Nanobody variants against a bacterial RidA family protein

The target was a bacterial RidA family protein with this sequence: MADKTSINPFNWHFADDQGVLVTAPSSWLFVSGQTAMSDDGEPQHPGDLRAQVELTLANVHRVLEAAGMTLSDVVQLNTHVTDVAAFQAGAGEVLDRAFAAASVSPPGVLSQVSALGHPDLLVEIDAIAVR

The starting nanobody, numbered sequentially like the target, was: QVQLVQSGGGLVQAGGSLRLSCAASVRTFSDYAMGWYRQAPGKQRELVADIWPLGLKLYADSGKGRFTISRDNAKNTVYLQMNRLKPEDTAVYYCHAYLYGDSIEEAWGQGTQVTVSS

A model of the two together, with the target as the first chain:
């Protein structure tokens, strides 16, 4: 099991750690950008950012579980949305609660993009996890 | 304001089981994320389990594999099934309701004592 240490030499008053130092990892998992797609690759919940965040996180969680990992193993999380204001108005709380339940605060970015891989997709999340 | 009424706590021997219930007084229960928290004496309240509107379930490590959260949207009720209870599970358990979106609503149940004897 890797040793993971939260690194916060300063605090911007966000939920994220400023950094996470990983020592002696055994395994690395690079989670490809997940979106609100069904198993058949069909976009779900058009126009519903909160539902898309929930499904996207469920897809990240499934990839983690397939590798024998959990949300608590995530050391970086990057979130890409088509509307940052809409995400920060409430849909982002889905992620905050999930990682609070896992007792981790992974560093990462939140960015607004002009488009994702399909016009109905509103959010995409990638992650790095370690053990 | 959402009102949450809990039931199902009590005293149980180690290795036993309890099921906690929490009924909500809202029209739009299916839109709420529902959860269970617990607080042992001298400790901060901590998340035990969440269940979200689309069915995603999240568990804290302390109860993972032993606790199961579920919801019945027709009855506006969330449940926590606790199996293989240990003395360290002794705490007051709180039901929690949270509505994400433009208007954030949050409510807590009254708390129910769970005591696990060795």
């Amino acid at each position: 099991m890797a040793d993971k240490t939260s690194i916060n030499p300063f605090n911007w008053h966000f939920a994220d750690d400023q950094g996470v130092l990983v020592t002696a990892p055994s395994s690395w998992l690079f989670v490809s950008g997940q979106t609100a797609m069904s198993d058949d690759g069909e976009p779900q919940h058009p126009g519903d950012l909160r539902a898309q965040v929930e499904l996207t996180l469920a897809n990240v969680h499934r990839v983690l579980e397939a590798a024998g990992m959990t949300l608590s193993d995530v050391v970086q999380l990057n979130t890409h949305v088509t509307d940052v204001a809409a995400f920060q108005a409430g849909a982002g709380e889905v992620l905050d609660r999930a990682f609070a339940a896992a007792s981790v605060s992974p560093p990462g970015v939140l960015s607004q993009v002009s488009a994702l891989g399909h016009p109905d997709l509103l959010v995409e999340i990638d992650a790095i996890a370690v053990r | 304001q959402v009102q949450l009424v809990q039931s199902g706590g009590g005293l149980v021997q180690a290795g036993g089981s309890l099921r906690l219930s929490c009924a909500a007084s809202v029209r739009t229960f299916s839109d709420y994320a529902m959860g269970w928290y617990r607080q042992a004496p001298g400790k901060q309240r901590e998340l035990v389990a969440d269940i979200w509107p689309l069915g995603l379930k999240l568990y804290a490590d302390s109860g993972k594999g032993r606790f199961t959260i579920s919801r019945d949207n027709a009855k506006n009720t969330v449940y926590l099934q606790m199996n293989r209870l240990k003395p360290e599970d002794t705490a007051v358990y709180y039901c929690h309701a949270y509505l994400y979106g433009d208007s954030i609503e949050e409510a807590w149940g009254q708390g129910t004592q769970v005591t696990v004897s060795s």

All structures and binding effects here came from computation rather than measurement.

Variant 1 made the changes L54R and Y59E. The binder's L54, in CDR2, had packed against the target's H45, A51 and E54, while Y59 grazed target A101. The pair was predicted to destabilize the complex. No reliable pose emerged; arginine may have suited the leucine's niche poorly.

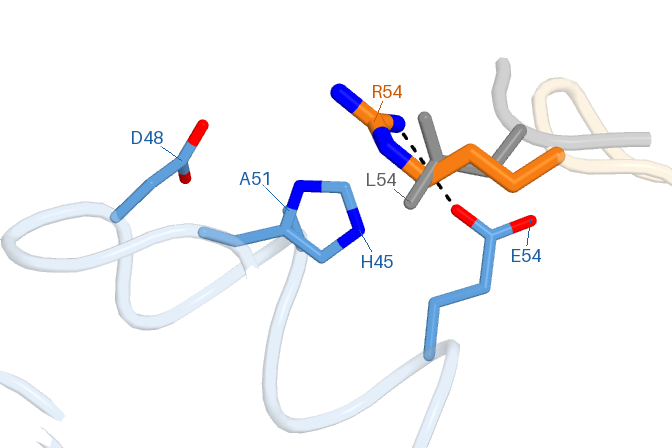
L54R near target H45, A51 and E54, with the old side chain gray, the new one orange and target residues blue. The close-ups each come from a single predicted structure, whose polar contacts are dashed; some don't hold up in repeat predictions, and the text doesn't count them.

Variant 2 combined L54K with Y100W in CDR3, where the tyrosine had lain against the target's R50, E93, V94 and R97 and hydrogen-bonded to R97. The modelled interface deteriorated. Its placement became uncertain, perhaps through the charge at 54 or the bulk at 100.

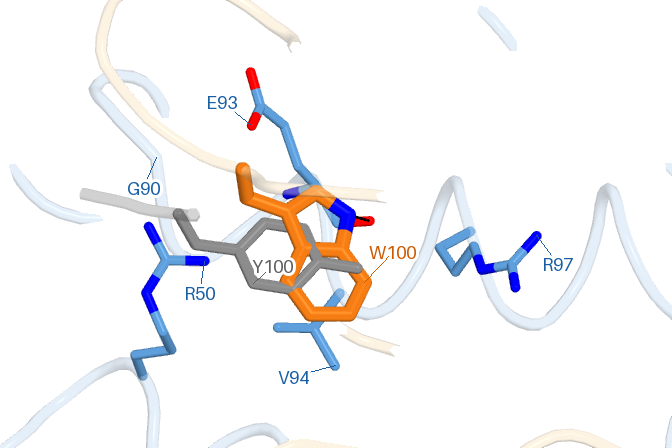
Y100W near target R50, E93, V94 and R97.

Variant 3 paired L54N with P53N, replacing a proline that had only brushed target E54. The result was a predicted loss, without a dependable pose. Removing proline may have loosened CDR2, and asparagine offered less nonpolar surface than leucine.

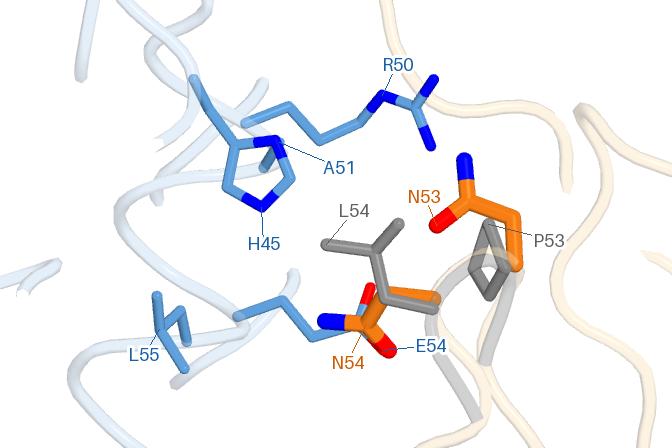
L54N and P53N, overlaid on the earlier pose, near target H45, R50, A51 and E54.

Variant 4 introduced W52R, G55R and Y98W. The binder's W52 had covered target E54, L57, V94 and A98, G55 had made a backbone hydrogen bond to target E54, and Y98 had leaned on target R97. Together they were predicted to destabilize the complex. The pose was unresolved; an arginine at 52 may have been unwelcome so near the target's positive R97.

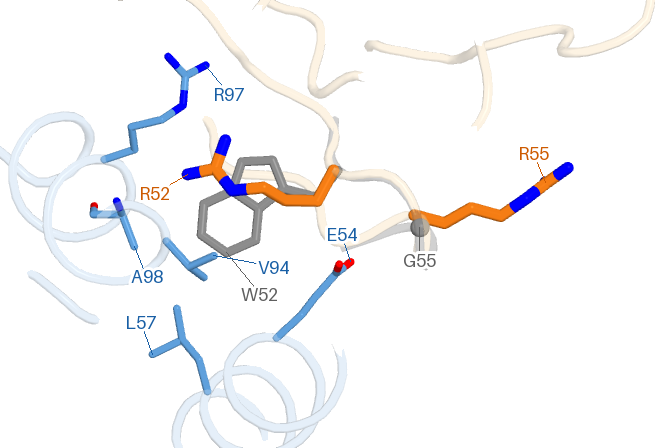
W52R and G55R, overlaid on the earlier pose, near target E54, L57, V94 and R97.

Variant 5 carried only L58V, at a CDR2 leucine resting on target A98. This gave a predicted loss. No clear pose remained, possibly because the shorter valine could not reach the helix.

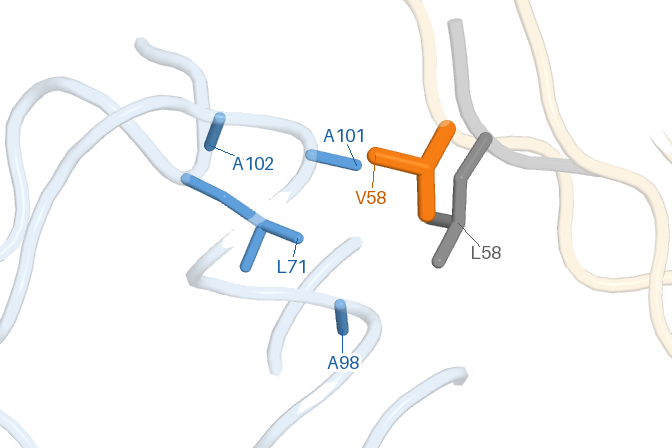
L58V near target L71, A98 and A101.

Variant 6 joined A33Y in CDR1 to Y98R. The alanine had just reached target R97, which the tyrosine packed against. The modelled interface deteriorated and could not be placed with confidence. Repulsion between the two arginines was one plausible cause.

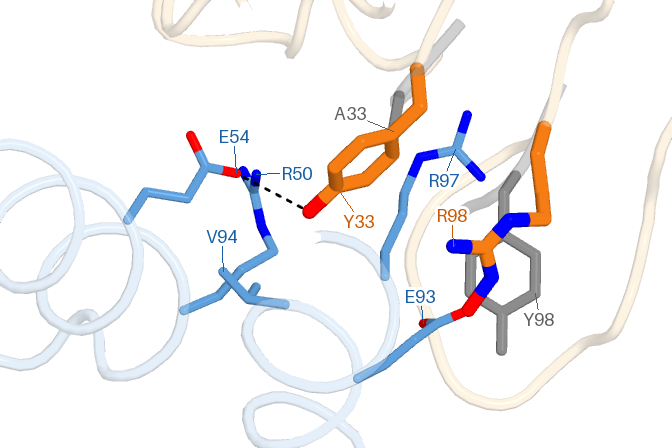
Y98R and A33Y near target R50, E93 and R97.

Variant 7 comprised G55L, L56M and L58I. Beside the glycine's bond to target E54, binder L56 had touched target L57 and A58, and binder L58 had touched target A98. A predicted loss followed, with no settled pose. The loop may have needed glycine's backbone freedom, though any of the three could have contributed.

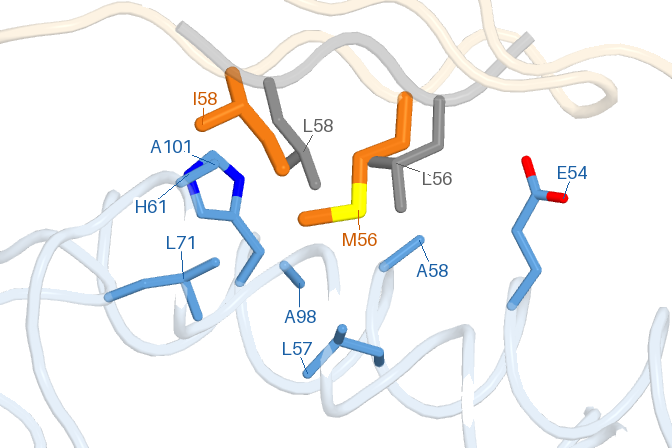
L56M and L58I near target L57, A58, H61 and A98.

Variant 8 made the single change Y100Q, removing the ring that lay over target R50, E93, V94 and R97. It was predicted to stabilize the complex greatly and became the running best. Q100 touched target G90, and binder Y98 hydrogen-bonded to that glycine's backbone. Binder W52 traded target L57 and A98 for E93, and binder L58 reached target R97. The smaller side chain may have let its neighbors settle differently.

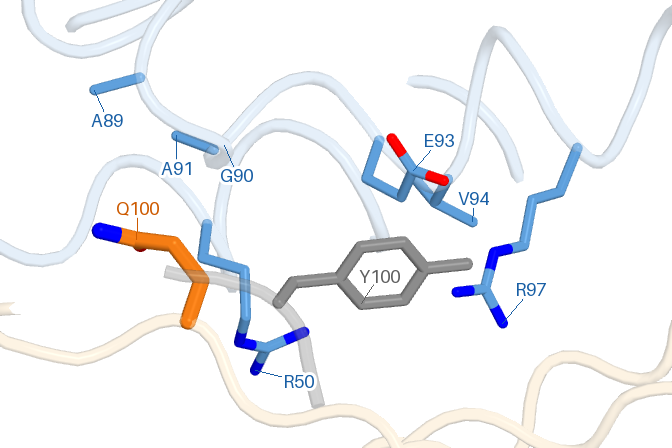
Y100Q near target R50, G90, E93 and R97.

Variant 9 added W52F to this background, where the tryptophan contacted target E54, E93, V94 and R97. The modelled interface deteriorated. F52 kept all but E93, while binder L58 lost target R97 and binder Y98 lost its bond to target G90. The smaller ring probably supported this arrangement less well.

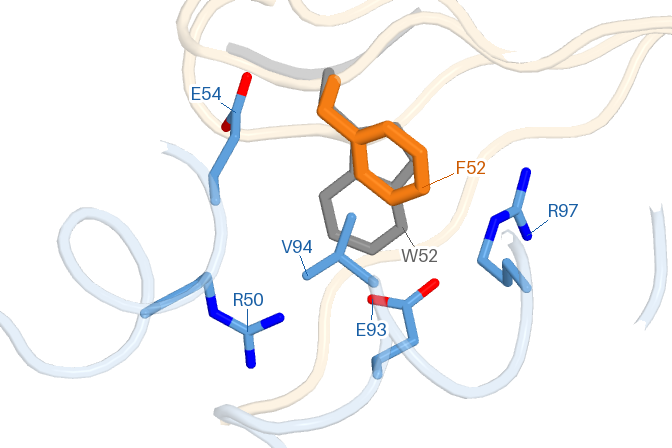
W52F near target E54, E93, V94 and R97.

Variant 10 brought together L58Y, H96L and Y98M. The leucine had packed on target R97 and A98, the histidine had skimmed R97, and the tyrosine had bonded to target G90 while touching E93 and R97. The predicted loss was large. No reliable pose survived; methionine could not supply the hydroxyl bond, and tyrosine may have crowded position 58.

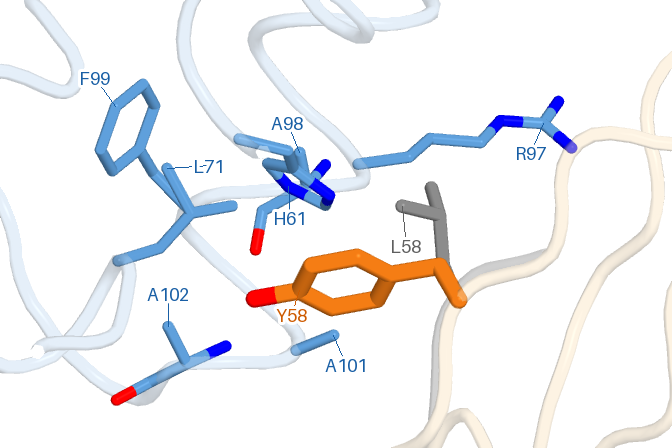
L58Y, overlaid on the earlier pose, near target H61, L71, R97 and A98.

Variant 11 consisted of P53A, Y98L and I104V. The binder's P53 had rested on target R50, Y98 had spanned target G90, E93 and R97, and I104 had grazed target A89. The modelled interface deteriorated sharply, leaving the pose uncertain. Loss of the tyrosine was again a suspect, although it was not isolated.

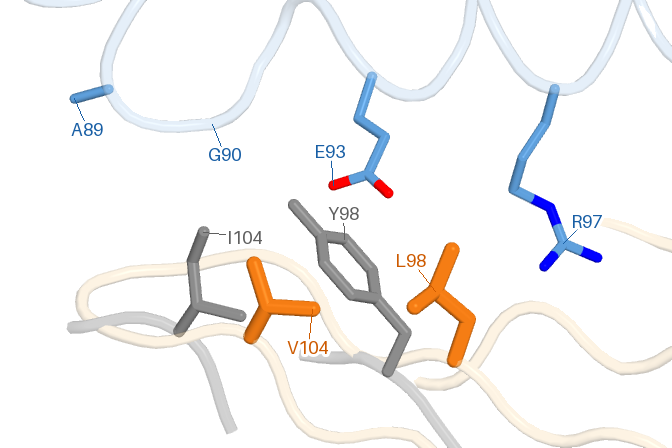
Y98L and I104V near target A89, G90, E93 and R97.

Variant 12 tested A33Y alone, at an alanine with no consistent target contact in the running best. It was predicted to destabilize the complex. Y33 packed on target R97, binder W52 shifted from target E93 toward L57 and A98, and binder L56 reached target H61. However, binder G55 and L56 lost their backbone bonds to target E54, suggesting that the new ring displaced CDR2.

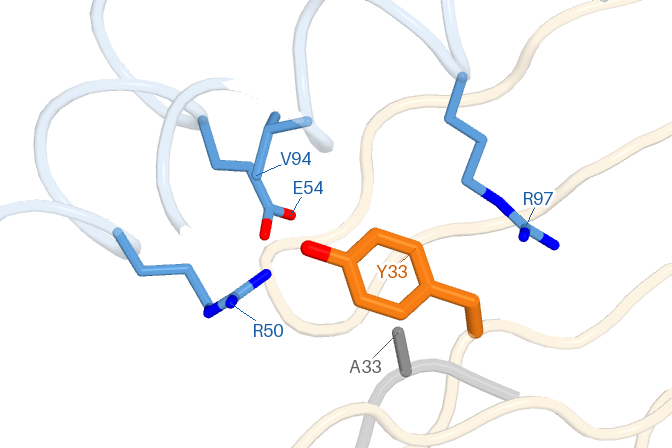
A33Y near target R50, E54, V94 and R97.

Variant 13 combined A33Y with W52Y and L56F. The binder's A33 had been free of steady contacts, W52 had covered target E54, E93, V94 and R97, and L56 had touched target E54, L57 and A58. A large predicted gain made this the running best, with all three changes joining Y100Q.

The pose shifted. Y33 packed on target R97, Y52 hydrogen-bonded to the backbone of target A98, and F56 reached target H61 while keeping the backbone bond to E54. Binder L58 moved from target R97 to L71, and binder Q100 met target E93, while binder Y98 lost target G90 and E93. A slimmer ring at 52 may have made room for Y33, but no single change could be credited.

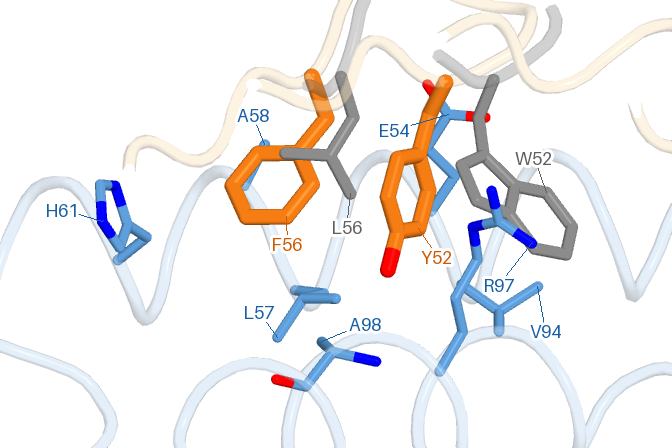
W52Y and L56F near target E54, L57, H61, V94 and A98.

Variant 14 applied Y52I, replacing the tyrosine that packed on target E54, V94 and R97 and bonded to A98. This was predicted to destabilize the complex severely. No trustworthy pose was found, probably because isoleucine offered neither a broad ring nor a hydrogen-bonding group.

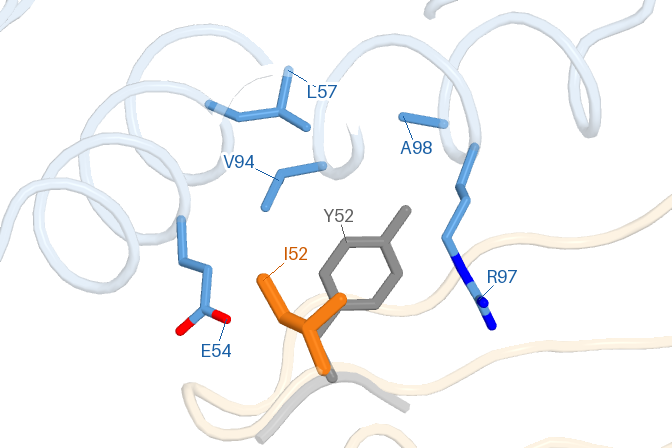
Y52I near target E54, V94, R97 and A98.

Variant 15 made T28N and Q100Y. The CDR1 threonine had no lasting target contact, and the glutamine touched target E93. The modelled interface improved, and both changes were kept. N28 stayed clear of the target, whereas the restored Y100 packed on target R50, E93 and R97 and hydrogen-bonded to R97. Tyrosine was thus the likelier contributor, perhaps fitting better in the shifted pose than it had originally.

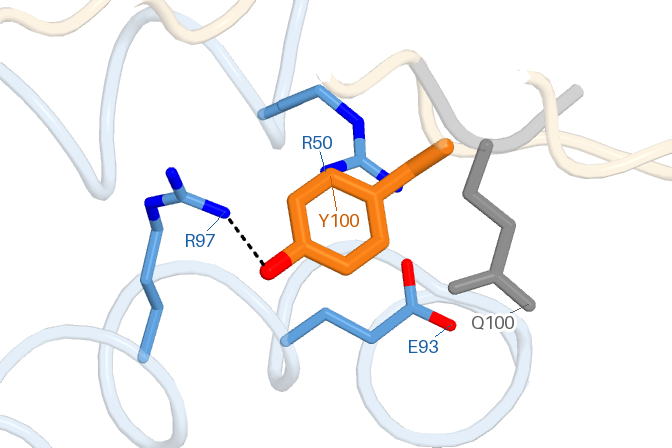
Q100Y near target R50, E93 and R97.

Variant 15 was the best overall, a large predicted gain over the start with a confidently modelled interface. It retained T28N, A33Y, W52Y and L56F: QVQLVQSGGGLVQAGGSLRLSCAASVRNFSDYYMGWYRQAPGKQRELVADIYPLGFKLYADSGKGRFTISRDNAKNTVYLQMNRLKPEDTAVYYCHAYLYGDSIEEAWGQGTQVTVSS

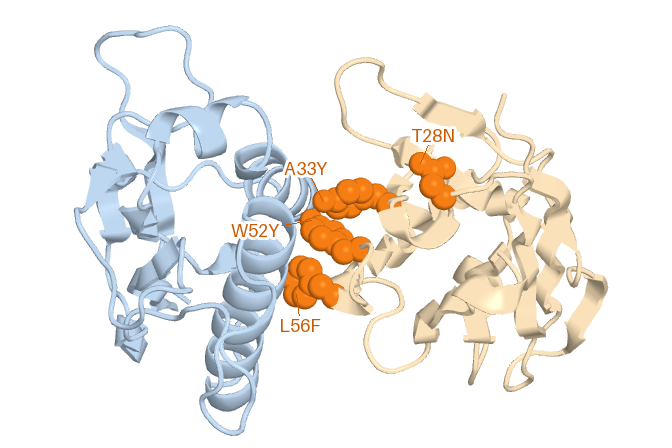
The final complex, with the target pale blue, the binder pale orange and side chains differing from the start as orange spheres.

The predictions favored a binder that surrounds the target's R97, with tyrosines at 33, 52 and 100 packing against it and D50 forming a salt bridge. Binder Y33 also hydrogen-bonded to target R50, and Y52 to the backbone of target V94 and A98. Along the target helix carrying E54, they favored leucine at 54, glycine at 55 and phenylalanine at 56, all making backbone bonds to E54. Binder L58 covered target H61, L71 and A98, and framework K64 paired with target E65.

They disfavored shortening binder L58, replacing the ring at 52 with an aliphatic side chain, and adding Y33 alone beside W52. Variants with polar or charged residues at 54, or without P53, G55 or Y98, also fared worse, though always alongside other changes. The preference at position 100 appeared to depend on its neighbors, with tyrosine favored in the final arrangement.